# Reading a minibinder's interface with a GNAT acetyltransferase

The starting design is a helical, 80-residue minibinder set against a GNAT family acetyltransferase from Bacillota.

Target: MQSLETLTERDFDSVWEIMEESFPRDERRSREAQRKILDVSWYHLYGYRAHGELMAFLAVWEFDTFLFVEHFAVRKSCRNGGLGAVLLTQLTTQSRKPVILEVELPTGELEARRIAFYERNGFVMNPFEYMQPAMGEDRHAIPLRIMSYPKRLLADEFETMRDVLYCHVYRQK

Starting design: QETFRELFKKYGSKFLLDFFKNSVIDYKDAGGEDPERFKFLLELFKDNGVDLEKLKDDFRKIFEDNGLDFEKFEEVMKKV

In silico complex, binder last:
């Protein structure tokens, strides 16, 4: 039986490898800054390991009223074979809090498929404009959208959630 | 955290088949070209006590309903 494995600092190199192949620079920190995030006690890395190799991970911030999935990636060689849905289902069925994530705007086929994937897994698109703040001095802010599980956020819930992310994840003032 | 085995025990084969159906849709949307991508999902099913052979006809129907060739997927099942 495979369950979500809690990852530690010794898994960082493997997590970074998947992160680097999966996210453009503006959607991830520098390697050094990302390693420091591991010291934050409400930041959790979970993963799926097969045959000794890390195949996928979830990077989750646990806040009082919601979970934020900052990064979720499956190793390129095994994407689109159900493994991502396994991890996501384990997270959403165990969570007693809403689960929040950012998606790229559906300007292309890949972005639209990612949204469709989340919708099949019980996430709902929110209608609010959202900017991911820059993830570091050499990064840019990018327009994204918020998807939430299991329900769409009310406007005041969205604003509260955004303020929490800006303050604690992206460290805006 | 609730494991996949616990979910399968709680909801039975209906849960597993619905889950697989959604995964096949994701696979189709990504091009549907390489059924080896299901290797780890099938291993997970088997490790959690699922008898893949008993579900073969259900898996075939799901593939065929999505316009996908089941023969190559069946070869992957045999390897697991």
């Amino acid at each position: 039986m495979q369950s979500l494995e809690t990852l530690t600092e010794r898994d960082f190199d493997s997590v970074w490898e998947i992160m680097e192949e999966s996210f453009p620079r503006d959607e991830r920190r520098s390697r050094e800054a990302q390693r420091k995030i591991l010291d934050v006690s409400w930041y959790h890395l979970y993963g799926y390991r097969a045959h000794g190799e890390l195949m996928a991970f979830l990077a989750v911030w646990e806040f009082d009223t919601f979970l934020f999935v900052e990064h979720f990636a499956v190793r390129k060689s095994c994407r689109n074979g159900g493994l991502g849905a396994v991890l996501l289902t384990q997270l959403t069925t165990q969570s007693r809090k809403p689960v929040i994530l950012e998606v790229e705007l559906p300007t292309g086929e890949l972005e639209a498929r990612r949204i469709a994937f989340y919708e099949r897994n019980g996430f709902v698109m929110n209608p609010f404009e959202y900017m991911q703040p820059a993830m570091g001095e050499d990064r840019h802010a990018i327009p994204l959208r918020i998807m939430s599980y299991p329900k769409r956020l009310l406007a005041d819930e969205f604003e509260t959630m955004r303020d929490v992310l800006y303050c604690h994840v992206y460290r805006q003032k | 955290q609730e494991t996949f085995r616990e979910l399968f025990k709680k909801y039975g084969s209906k849960f597993l088949l619905d889950f697989f159906k959604n995964s096949v849709i994701d696979y189709k949307d990504a091009g549907g070209e390489d059924p080896e991508r299901f290797k780890f999902l099938l291993e997970l099913f088997k490790d959690n006590g699922v008898d893949l052979e008993k579900l073969k006809d259900d898996f075939r129907k799901i593939f065929e309903d999505n316009g996908l060739d089941f023969e190559k997927f069946e070869e992957v099942m045999k390897k697991v």

The binder's first helix meets the target's T93. Its second runs from the target's A85 and V86 to R120, which forms salt bridges with binder D26 and D29. Its third covers the target's G81/G82 loop and nearby strands.

All structures and binding effects here are computed, not measured. Each mutant is built on and compared with the working design, the best so far.

## E2S/F4E/A30Y

Q: Binder E2 grazes the target's Q90, T93 and Q94, F4 brushes its V86 and Q90, and A30 meets its N80. What does E2S/F4E/A30Y do?

A: It scores far below the start. S2 has no stable contact, E4 shifts to target M1, and Y30 adds target R113. Trading an aromatic ring for a charge near V86 may hurt, though no substitution is isolated.

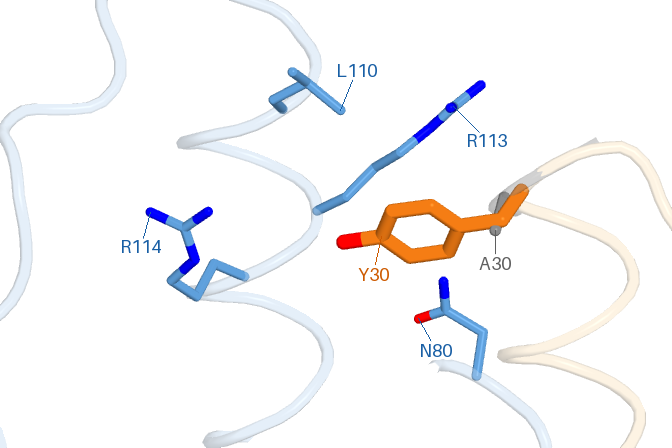
A30Y beside target N80 and R113, with the old side chain gray, the new one orange and target residues blue. The close-ups each come from a single predicted structure, whose polar contacts are dashed; a bond that most other predictions lack is treated as absent in the text.

## S23E/D29V/L44M

Q: Binder S23 skims the target's N80, G82 and A85, D29 meets its R113 and R120, and L44 touches its Q2 and V86. How does S23E/D29V/L44M fare?

A: It ranks far lower, with no reliable binding pose. Valine cannot make the R120 salt bridge, which is one possible cause.

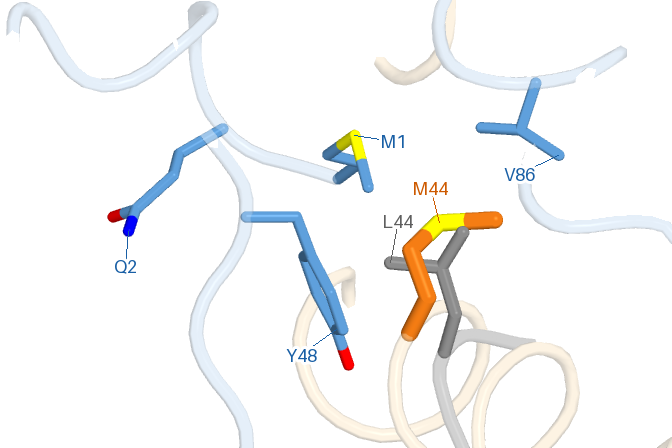
L44M with target M1, Q2, Y48 and V86.

## F19I/L41V/L44Y

Q: Binder F19 rests on the target's A85 and V86, L41 on its G82, and L44 on its Q2 and V86. What about F19I/L41V/L44Y?

A: The trio is predicted to be helpful and becomes the working design. I19 adds target T89, and V41 adds L83 and V86. Y44 lies against target Y48 and V86 while hydrogen bonding to Q90. Binder F15 and F45 also settle onto target T89 and V86, respectively. A closer fit around V86 probably explains the joint gain.

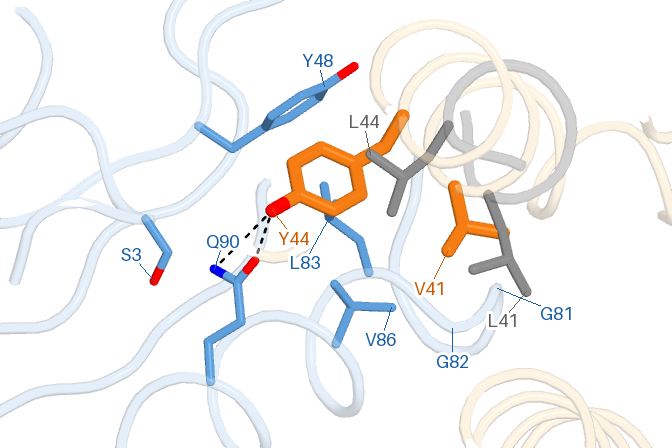
L44Y and L41V among target Y48, G82, L83, V86 and Q90.

## Q1M/V41L

Q: Binder Q1 grazes the target's Q94, and V41 covers its G82, L83 and V86. Does Q1M/V41L change things?

A: It ranks about level and is not kept. Binder M1 reaches the target's L4, Y46, Q90 and Q94, while L41 retreats to its G81 and G82. Gains and losses may cancel.

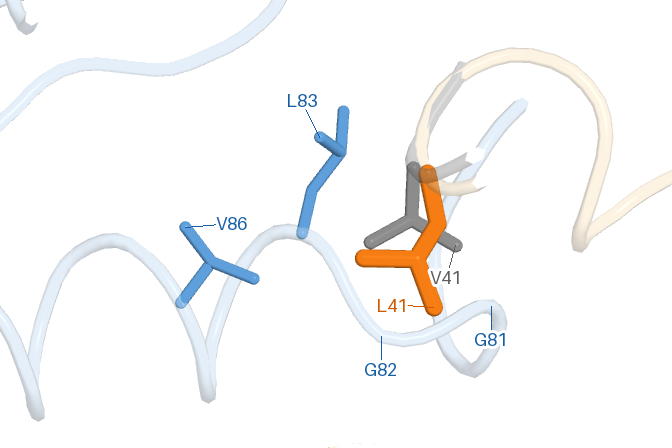
V41L near target G81, G82, L83 and V86.

## F4L/E43S

Q: Binder F4 now leans on the target's V86, and E43 hydrogen bonds to its H51. Where does F4L/E43S land?

A: It scores below the working design. L4 only brushes target V86 and Q90, and S43 has no lasting partner. Both smaller side chains seem to fall short, and either could be responsible.

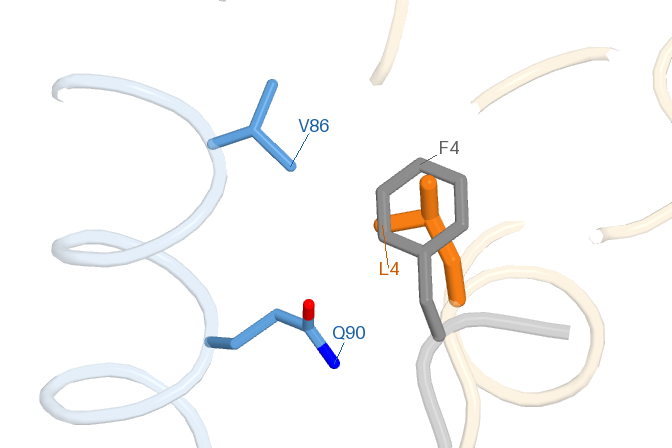
F4L beside target V86 and Q90.

## Y11K/R37K

Q: Binder Y11 has no consistent target contact, while R37 hydrogen bonds to the backbone of target K76 and R79. What comes of Y11K/R37K?

A: The pair ranks higher and is carried forward. K11 just reaches target T93, K37 skims the target's loop from S77 to G81, and binder T3 picks up target Q2. These light contacts do not explain the improvement.

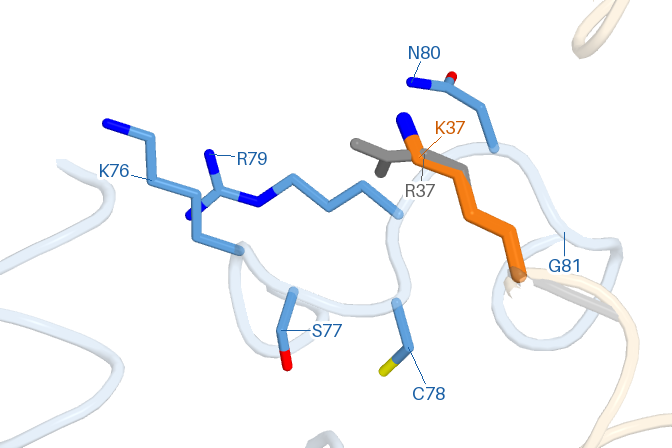
R37K along target residues K76 to G81.

## F45I

Q: Binder F45 sits against the target's V86. What happens with F45I?

A: The substitution is predicted to be harmful. I45 keeps no regular contact with the target. Isoleucine is still hydrophobic, so the ring's reach probably matters.

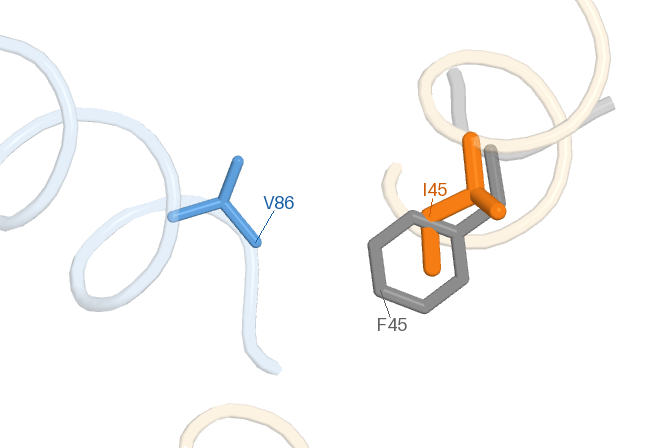
F45I next to target V86.

## F4Y

Q: Binder F4 contacts the target's V86 and Q90, with a backbone hydrogen bond to Q90. How does F4Y compare?

A: It ranks lower. Y4 leaves both partners and only grazes target Q2 and Q94. The added hydroxyl may not fit where the plain ring sits.

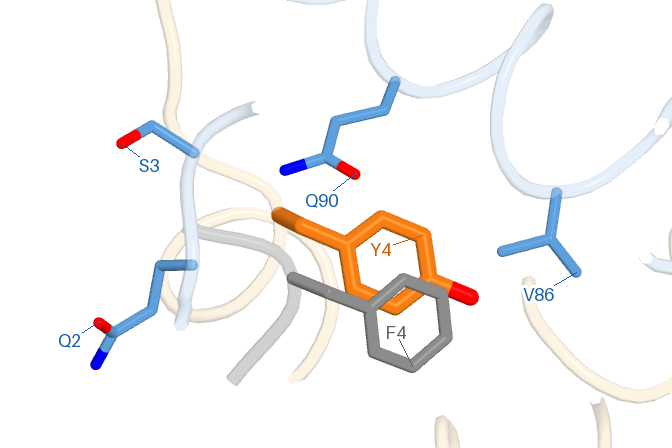
F4Y with target Q2, S3, V86 and Q90.

## N48S

Q: Binder N48 lightly touches the target's S3. What is the effect of N48S?

A: It is predicted to be harmless, with no gain, so N48 stays. S48 has no persistent contact, suggesting that this edge position contributes little.

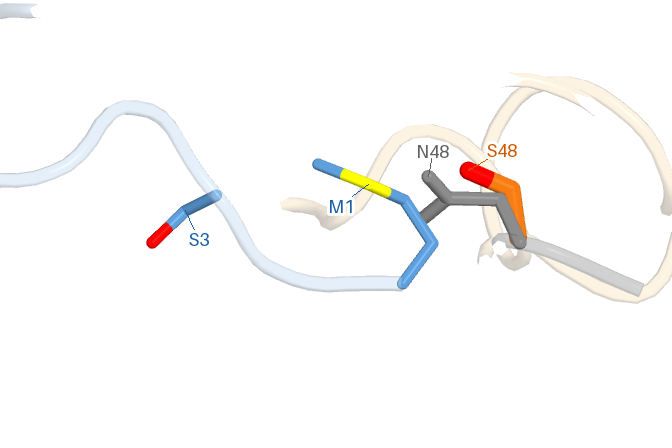
N48S near target M1 and S3.

## Q1K

Q: Binder Q1 now lies against the target's Q94. Does Q1K matter?

A: The mutant scores about the same and is set aside. K1 only brushes target Q94. A chain end is often mobile, which may explain the tolerance.

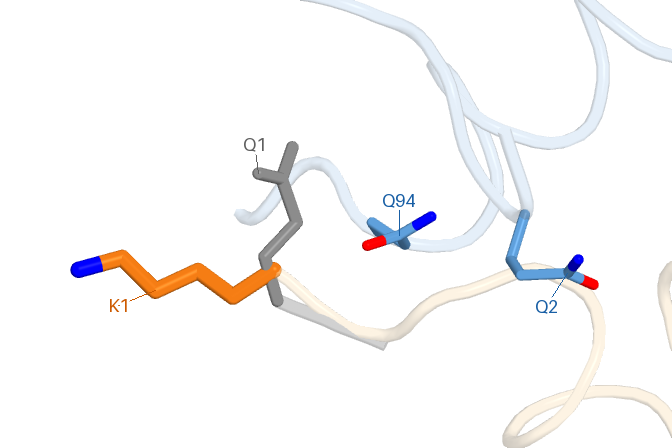
Q1K beside target Q2 and Q94.

## E2Q/F38D/E43Y

Q: Binder E2 makes a backbone hydrogen bond with the target's Q94, F38 covers its G81, and E43 bonds to its H51. What follows from E2Q/F38D/E43Y?

A: This mutant scores far below the working design. Binder Q2 keeps the backbone bond, but D38 hardly reaches target G81, and Y43 touches H51 without a hydrogen bond. Binder F4 also loses target V86. Replacing a ring with a charge over the glycine loop is a plausible but untested culprit.

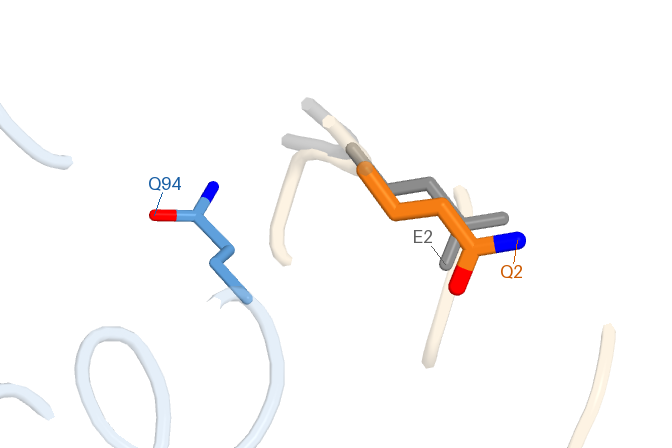
E2Q with target Q94.

## F45K

Q: Binder F45 rests on the target's V86. How does lysine do there, in F45K?

A: It is predicted to be very harmful, and no dependable pose emerges. Like isoleucine, lysine lacks the ring, and its charge probably makes matters worse beside a nonpolar valine.

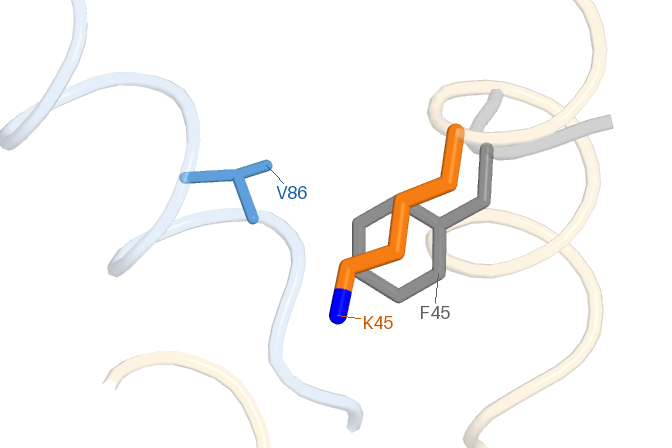
F45K beside target V86.

## I25Q

Q: Binder I25 lies along the target's R120. What does I25Q bring?

A: Its rank is essentially unchanged, and I25 remains. Q25 also lies along R120, so this contact seems not to require a hydrophobic residue.

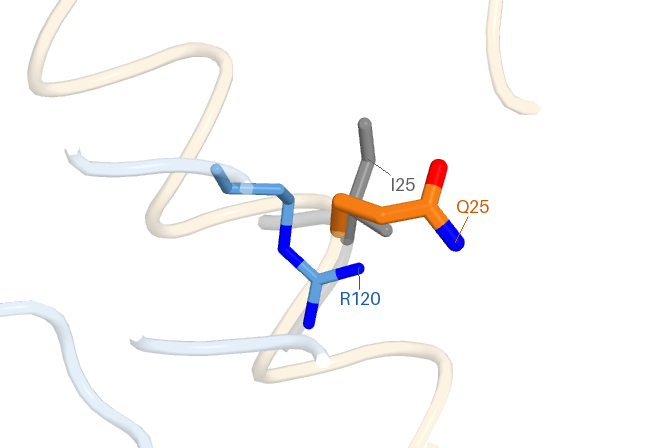
I25Q against target R120.

## E2D

Q: Binder E2 has a backbone hydrogen bond with the target's Q94. What about the shorter acid, in E2D?

A: The change is predicted to be harmless but no better, and is not adopted. D2 preserves the bond, which likely depends little on side-chain length.

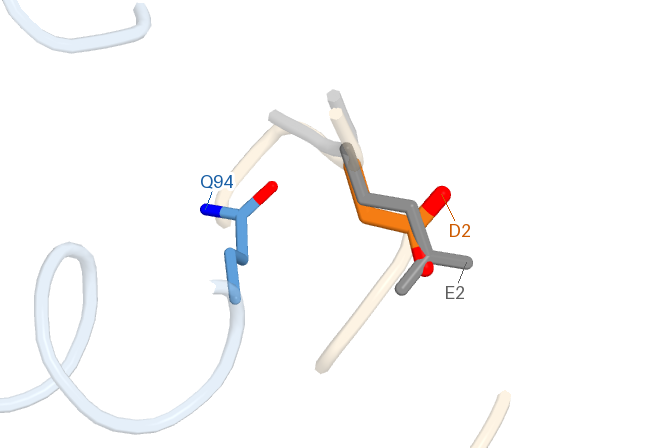
E2D near target Q94.

## F40M/V41R

Q: Binder F40 nestles against the target's A50, M55 and C78, and V41 against its G82, L83 and V86. How does F40M/V41R score?

A: It ranks far lower, and the binder has no convincing placement. Losing the ring, forcing a large charged residue into a nonpolar patch, or both could be the cause.

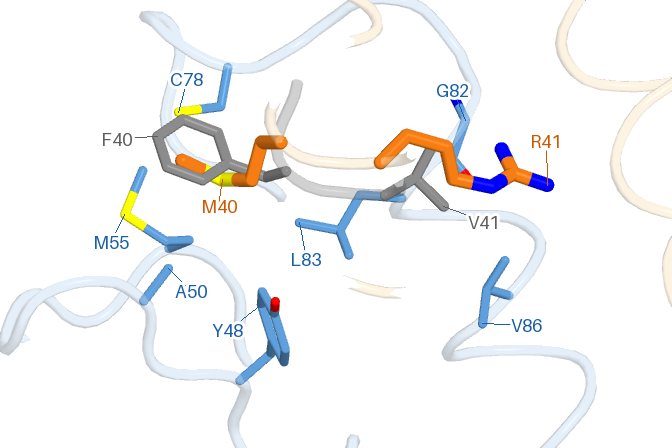
F40M and V41R among target A50, M55, C78, G82, L83 and V86.

## F15W

Q: Binder F15 touches the target's T89. What is the result of F15W?

A: It scores above the working design and is kept. W15 spans target T89 and T93 and hydrogen bonds to T93, while binder L7 moves from T93 toward Q90 and Q94. Tryptophan's broad ring and NH donor probably suit threonines, which offer both methyl and hydroxyl groups.

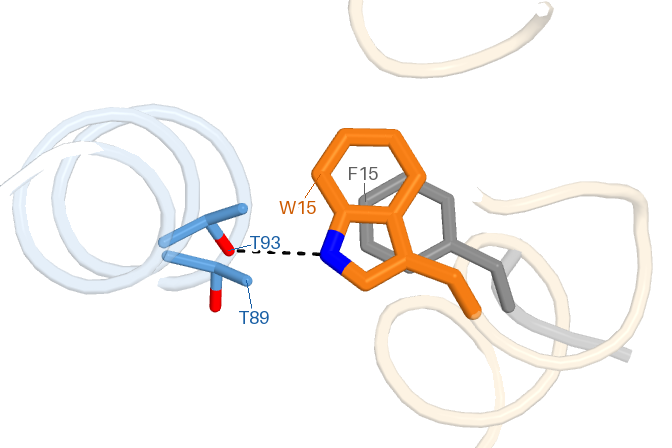
F15W with target T89 and T93.

## What this target wants

The best design carries Y11K/F15W/F19I/R37K/L41V/L44Y and ranks far higher than the start, with a confidently predicted interface.

Final design: QETFRELFKKKGSKWLLDIFKNSVIDYKDAGGEDPEKFKFVLEYFKDNGVDLEKLKDDFRKIFEDNGLDFEKFEEVMKKV

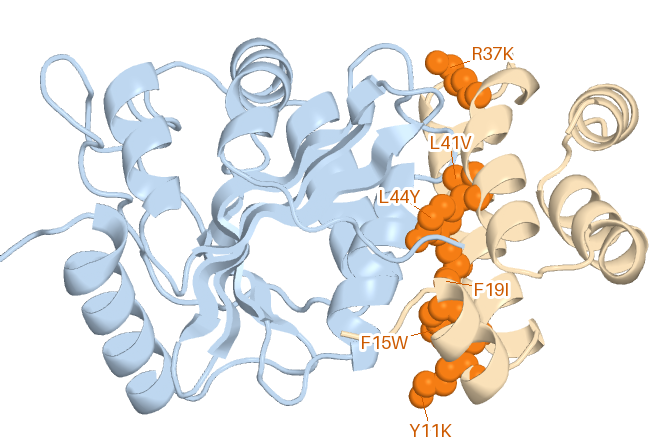
The final complex, with the target pale blue, the binder pale orange and side chains that differ from the start as orange spheres.

The predictions favor nonpolar cover around the target's V86, supplied by binder F4, I19, V41, Y44 and F45. Phenylalanine does best among the residues tried at 4 and 45. Rings that can also hydrogen bond suit the neighboring polar residues: W15 at target T93 and Y44 at target Q90, although only W15 is tested alone.

On evidence from combined substitutions, the predictions also favor keeping binder F38 and F40 over the target's glycine loop and strands, E43 at its H51, and D29 at its R120. Binder D26 pairs with R120 too, but is never varied.

Binder positions 1, 2, 25 and 48 tolerate the polar swaps tried singly. The main thing to avoid appears to be charge in the nonpolar patch: every mutant with a charged residue at binder position 4, 38, 41 or 45 ranks far lower.